# Shaping a nanobody against a pigeon pea UBN2 domain protein

The target is a UBN2 domain-containing protein from pigeon pea, *Cajanus cajan*, and the sequence used here may be just one domain of it. The binding site is mostly helical, with both hydrophobic and polar side chains.

Target sequence: MWDTLKVTHEDTNDVKRSRRNTLTHEYELFRMNQNESIENMQKRFTHIINNLSSLGKVFPNEDLINKFLRCLSRE

The starting binder, a 124-residue nanobody: QVQLQESGGGLVQPGGSLRLSCAASGRTSSSLVMGWFRQAPGKGREFVASILTGVDLTDYTDSVKGRFTISRDNAKNTMYLQMNNLKPEDTATYYCARSKPNGTVTRPEGYDHWGQGTQVTVSS

The predicted pose of the binder on its target:
Amino acid sequence: MWDTLKVTHEDTNDVKRSRRNTLTHEYELFRMNQNESIENMQKRFTHIINNLSSLGKVFPNEDLINKFLRCLSRE
Amino acid sequence: QVQLQESGGGLVQPGGSLRLSCAASGRTSSSLVMGWFRQAPGKGREFVASILTGVDLTDYTDSVKGRFTISRDNAKNTMYLQMNNLKPEDTATYYCARSKPNGTVTRPEGYDHWGQGTQVTVSS
Repeated sequence: MWDTLKVTHEDTNDVKRSRRNTLTHEYELFRMNQNESIENMQKRFTHIINNLSSLGKVFPNEDLINKFLRCLSRE
Repeated sequence: QVQLQESGGGLVQPGGSLRLSCAASGRTSSSLVMGWFRQAPGKGREFVASILTGVDLTDYTDSVKGRFTISRDNAKNTMYLQMNNLKPEDTATYYCARSKPNGTVTRPEGYDHWGQGTQVTVSS
């Protein structure tokens, strides 16, 4: 017994939109992890921003700088 | 405490170049954002450029885009502003500054440590 799988081009656009929404939520929830180096935090931030840019979501540099500054944990 | 000291200002002809330096001394700042502001006579301090160090994310006021470049040498704890194609309207006292943890990086109120300033004069 088997099920017929259907693939449509509309699903491709939905996947892209869903991934962009997921990354946007990761951006909004971005925080310094416990015991994380600033270097590693910067890498994670850059990864999110680059992937969002490739999916068509771009932020002004001022906003990115302000966001990172707000997320920095002082220890 | 952090202390900031600017250098590299001077008199230059229109079209000329200068490189400003901002040396930081004292205890290491927790903020990774540094900025340049300038103040012409009779005006308030206005944003020129900022940098989030380590990621090389930079921002500039529109009037200097393409002419000025902010950078930082973390090993020397020094920030730079390369100013090319200088114009008379760039004449001002230039200040480096360190942001507050939650400051807005394009406004003077977002910064809690300031250098004493270096004069840049662009005149024929």

Residues are numbered sequentially along each chain, without an antibody numbering scheme. All structures and binding outcomes here are computed predictions, not measurements.

In the starting model, the nanobody's three binding loops (CDR1 to CDR3) cover the target's hydrophobic Ile38, Leu64, Ile65, Phe68 and Leu69, and hydrogen-bond to its Gln42, Asn61, Glu62 and Asn66. Each trial mutates the best nanobody so far, called the template.

## Trial 1: Gly54Asp

Gly54, in CDR2, only grazes the target's Gln42. Scoring Gly54Asp suggests poorer binding, so the template stays. The variant cannot be placed on the target with confidence. Glycine allows backbone shapes that other residues resist, and this loop may need one.

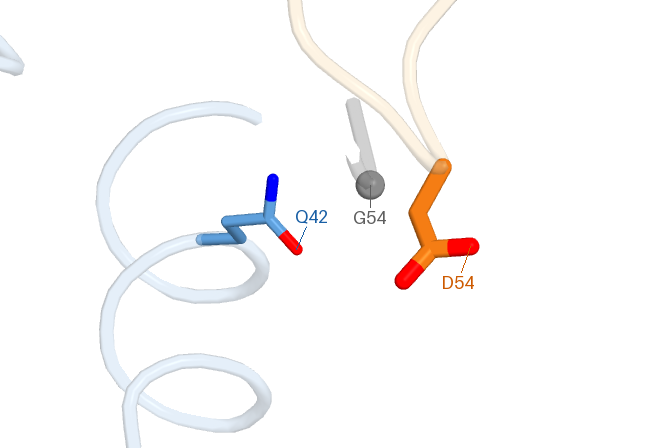
Gly54Asp, with the old residue in gray, the new one in orange and the target's Gln42 in blue. Here and below, any dashes link polar atoms that lie close in one sampled model; the text goes by what most predictions agree on, which may be fewer bonds.

## Trial 2: Ser30Gly and Val105Phe

Ser30 in CDR1 has no consistent target contact, while Val105 in CDR3 rests against the target's Ile65 and Asn66, with a backbone hydrogen bond to the latter. In this variant, the binder's predicted hold is weaker, and both mutations are dropped. No reliable pose emerges. Phenylalanine may be too bulky here, though glycine could also loosen CDR1.

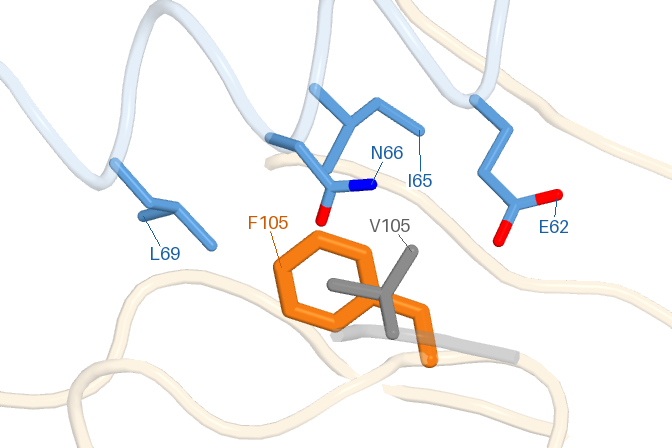
Val105Phe beside the target's Glu62, Ile65, Asn66 and Leu69.

## Trial 3: Pro101Leu and Asn102Arg

In CDR3, Pro101 brushes the target's Leu69 and Arg70, and Asn102 brushes Arg70. The variant is predicted to perform on par with the template, which is retained. Leu101 just reaches Leu69 and Arg102 finds no lasting partner, suggesting that these peripheral positions contribute little.

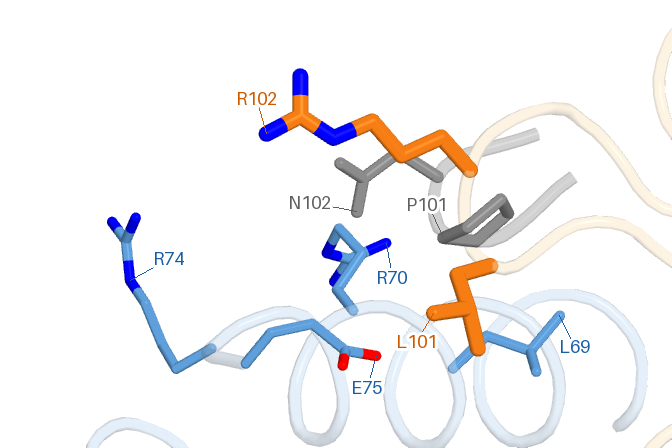
Pro101Leu and Asn102Arg with the target's Leu69, Arg70, Arg74 and Glu75.

## Trial 4: Leu32Val and Thr106Phe

Leu32 in CDR1 leans on the target's Ile38, and Thr106 in CDR3 touches and hydrogen-bonds to its Glu62. In our computational screen, the pair is predicted to weaken binding and is discarded. The pose is too uncertain to read. Valine shortens a hydrophobic side chain and phenylalanine removes a hydroxyl beside an acid, so either could be responsible.

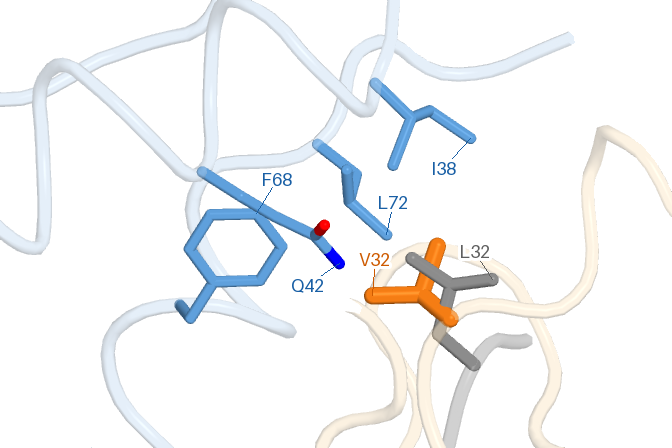
Leu32Val with the target's Ile38, Gln42, Phe68 and Leu72.

## Trial 5: Val55Leu and Val105Ile

Val55 in CDR2 sits against the target's Gln42, and Val105 against its Ile65 and Asn66. With these mutations, the nanobody is expected to bind more strongly, and it becomes the template.

Leu55 now also reaches the target's Phe45. Ile105 adds contact with its Glu62 while keeping valine's contacts and backbone hydrogen bond. Each side chain grows by one carbon, which probably fills spare room, although their contributions cannot be separated.

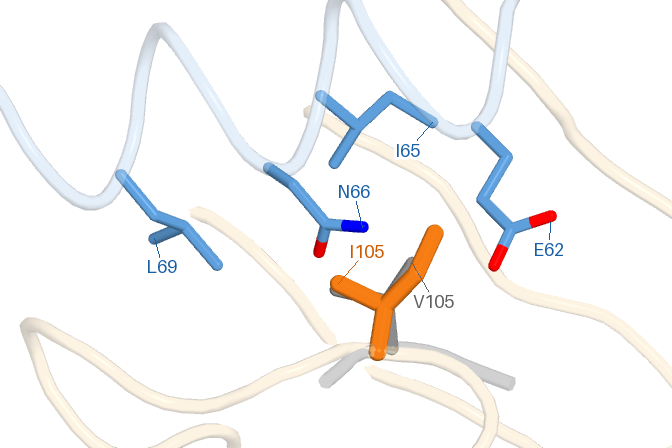
Val105Ile with the target's Glu62, Ile65, Asn66 and Leu69.

## Trial 6: Ser50Arg and Leu57Trp

In CDR2, Ser50 skims the target's Ile65, and Leu57 lies across its Leu64 and Ile65. Scoring this pair suggests far poorer binding, and the template stands. There is no trustworthy pose, but either large side chain could crowd the helix, and arginine would bring a charge to a hydrophobic surface.

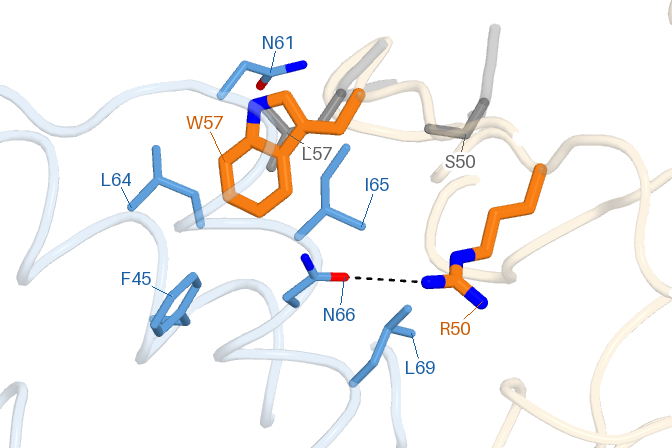
Ser50Arg and Leu57Trp with target residues including Phe45, Leu64 and Ile65.

## Trial 7: Leu55Phe and Ile105Pro

Leu55 contacts the target's Gln42 and Phe45, and Ile105 its Glu62, Ile65 and Asn66. In this variant, the modelled hold is much weaker, so neither mutation is kept. The complex has no dependable arrangement. Proline lacks an amide hydrogen and restricts the backbone, which could upset the hydrogen bond to Asn66, while phenylalanine may overfill position 55.

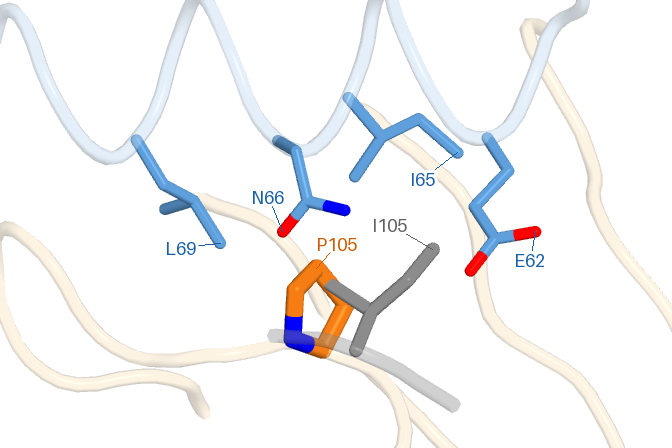
Ile105Pro with the target's Glu62, Ile65, Asn66 and Leu69.

## Trial 8: Thr106Arg

Thr106 offers a neutral hydrogen bond to the target's negatively charged Glu62. The Thr106Arg variant is predicted to outperform the template and replaces it. Arg106 still lies against Glu62 and now forms a salt bridge with it, a likely source of the gain. Its positive charge may also offset the binder's Asp59, which sits close to the same glutamate.

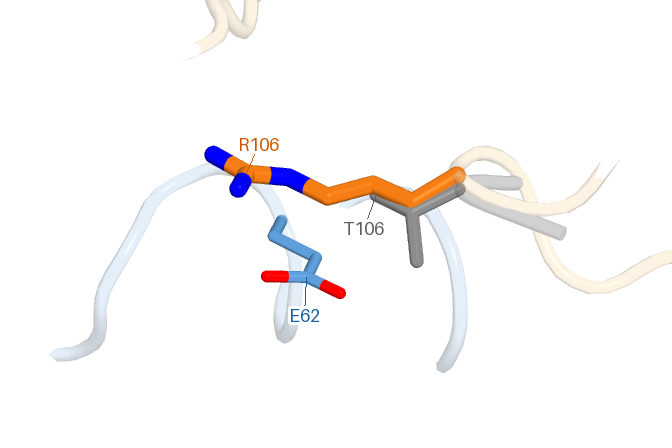
Thr106Arg beside the target's Glu62.

## Trial 9: Thr53Ile and Gly103Ala

Thr53 in CDR2 makes a backbone hydrogen bond to the target's Gln42, and Gly103 in CDR3 lightly touches its Asn66 and Leu69. The screen predicts essentially unchanged binding, and the template stays. Both new residues keep the old contacts, plausibly because a backbone bond depends little on the side chain.

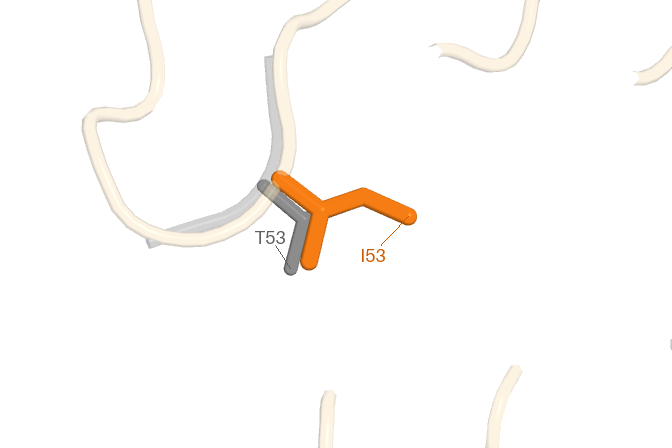
Thr53Ile, with no target residue near enough to be drawn.

## Trial 10: Arg106Lys

Arg106 forms the salt bridge with the target's Glu62. With lysine there, the nanobody is expected to bind more weakly, so arginine stays. Lys106 keeps both the packing and the salt bridge, so the contacts do not explain the loss. Arginine's broad guanidinium group may simply pair better with the carboxylate.

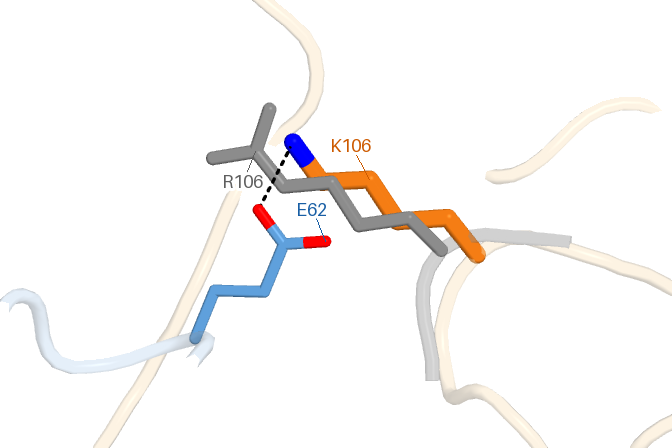
Arg106Lys beside the target's Glu62.

## Trial 11: Leu57Ile and Asn102Phe

Leu57 covers the target's Leu64 and Ile65, while Asn102 now grazes its Leu69, Arg70 and Arg74. Scoring the pair suggests about the same binding, and the template is kept. Ile57 adds contact with the target's Asn61, and Phe102 settles against the two arginines. Extra contact evidently does not guarantee a better prediction.

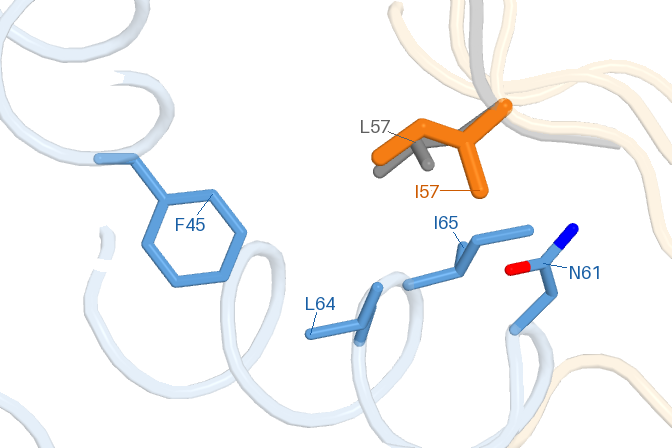
Leu57Ile with the target's Phe45, Asn61, Leu64 and Ile65.

## Trial 12: Leu55Ile and Ile105Leu

In the current template, Leu55 rests on the target's Gln42, and Ile105 on its Glu62, Ile65 and Asn66. With these residues swapped, the predicted hold is far weaker, and the variant is set aside. No convincing pose is found. Leucine and isoleucine are the same size, so the position of the branch probably matters at one or both sites.

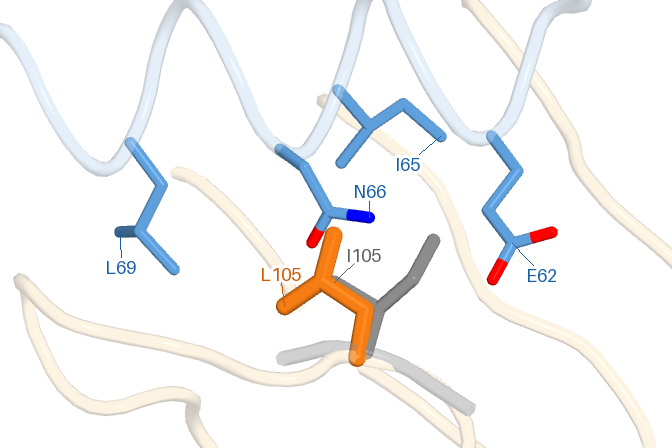
Ile105Leu with the target's Glu62, Ile65, Asn66 and Leu69.

## Trial 13: Leu32Lys and Thr104Ala

Leu32 now nestles among the target's Ile38, Phe68 and Leu72, while Thr104 in CDR3 just reaches its Asn66. The variant is predicted to perform worse than the template and is dropped. Ala104 keeps the faint contact, but Lys32 retains only Ile38. A charge in this hydrophobic patch is a plausible cause, though it is not tested alone.

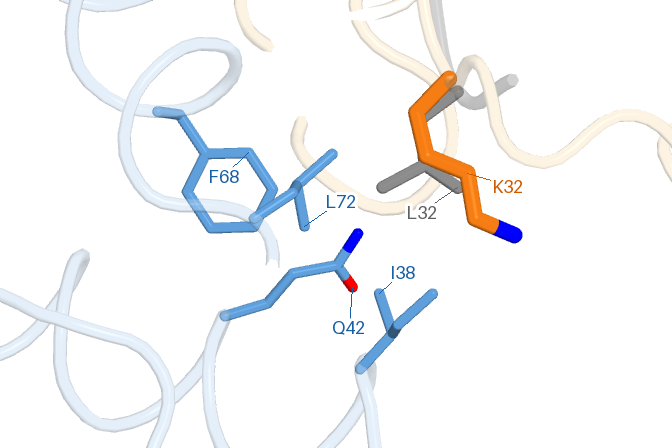
Leu32Lys with the target's Ile38, Gln42, Phe68 and Leu72.

## Trial 14: Gly54Ser and Ser99Gln

Gly54 makes glancing contact with the target's Gln42, as Ser99 in CDR3 does with its Leu69. In our screen, the pair is predicted to weaken binding sharply, leaving the template in place. The model yields no reliable complex. Both replacements of Gly54 have now accompanied a loss, but glutamine could also be too long for position 99.

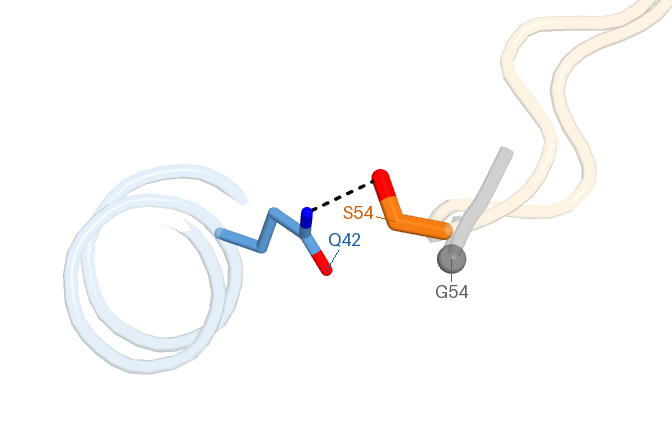
Gly54Ser beside the target's Gln42.

## Trial 15: Leu57Ile and Ser99Ala

Leu57 lies on the target's Leu64 and Ile65, and Ser99 only brushes its Leu69. This variant is expected to bind more strongly and becomes the template.

Ile57 again adds the target's Asn61, and Ala99 fits against Leu69, although the binder's Leu32 loses contact with the target's Phe68. A methyl group probably suits Leu69 better than a hydroxyl does. Leu57Ile brought no gain alongside Asn102Phe, which hints at a role for alanine, but neither mutation is isolated.

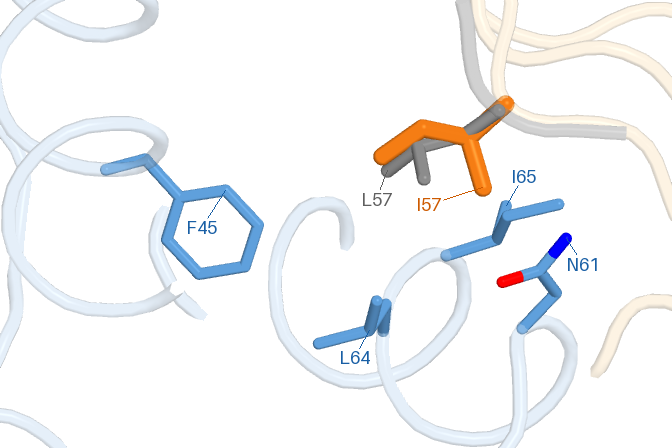
Leu57Ile with the target's Phe45, Asn61, Leu64 and Ile65.

## Trial 16: Ala99His

Ala99 sits against the target's Leu69. Scoring Ala99His suggests far poorer binding, so alanine stays.

His99 hardly touches Leu69, and contacts shift elsewhere. The binder's Leu32 and Ile105 pick up the target's Leu69, and its Leu55 picks up Phe68. Meanwhile, the binder's Val33 loses the target's Ile65, and Ile105 loses both its Glu62 contact and its backbone hydrogen bond to Asn66. The larger ring seems to push the nanobody into a less favorable position.

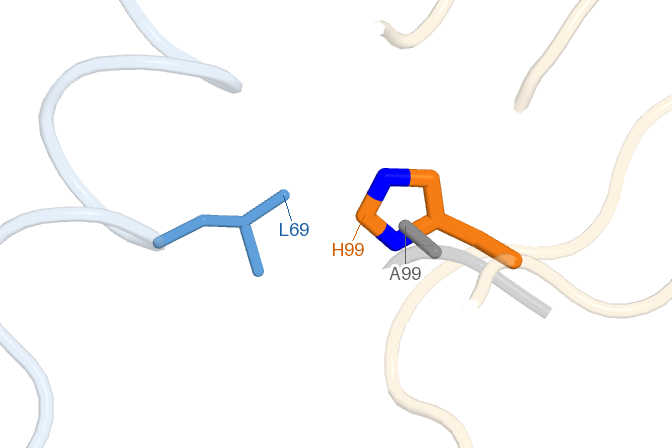
Ala99His beside the target's Leu69.

## What this target wants from a binder

The best design comes from trial 15 and carries Val55Leu, Leu57Ile, Ser99Ala, Val105Ile and Thr106Arg. It is predicted to bind far better than the starting nanobody, with moderate confidence in the modelled interface.

Final sequence: QVQLQESGGGLVQPGGSLRLSCAASGRTSSSLVMGWFRQAPGKGREFVASILTGLDITDYTDSVKGRFTISRDNAKNTMYLQMNNLKPEDTATYYCARAKPNGTIRRPEGYDHWGQGTQVTVSS

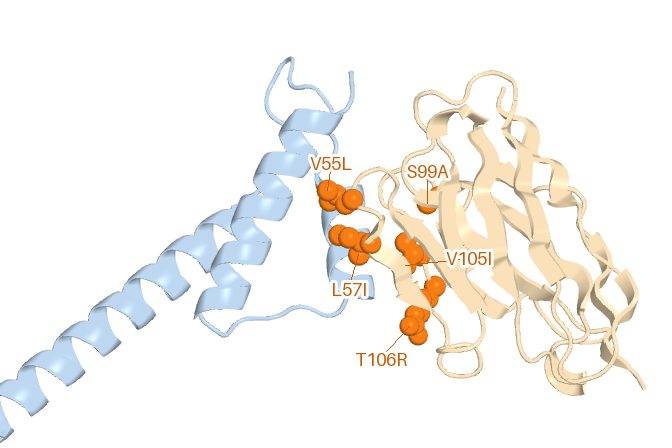
The final complex, with the target in pale blue, the binder in pale orange and the side chains that differ from the start as orange spheres.

The predictions favor closely fitted aliphatic side chains around the target's Ile65 and Leu69, supplied by the binder's Val33, Leu52, Ile57, Ala99 and Ile105. Leu32 extends this surface to the target's Ile38 and Leu72, and Leu55 covers its Gln42. Backbone hydrogen bonds from binder positions 53, 58 and 105 engage the target's Gln42, Asn61 and Asn66. Opposite its Glu62, arginine at binder position 106 is preferred to threonine or lysine.

The predictions also favor keeping the binder's position 99 small. Less certainly, since most of the evidence comes from paired mutations, they favor retaining Gly54 and the branching of Leu55 and Ile105, while avoiding charge at 32 or 50, aromatic bulk at 55, 57, 105 or 106, and proline at 105.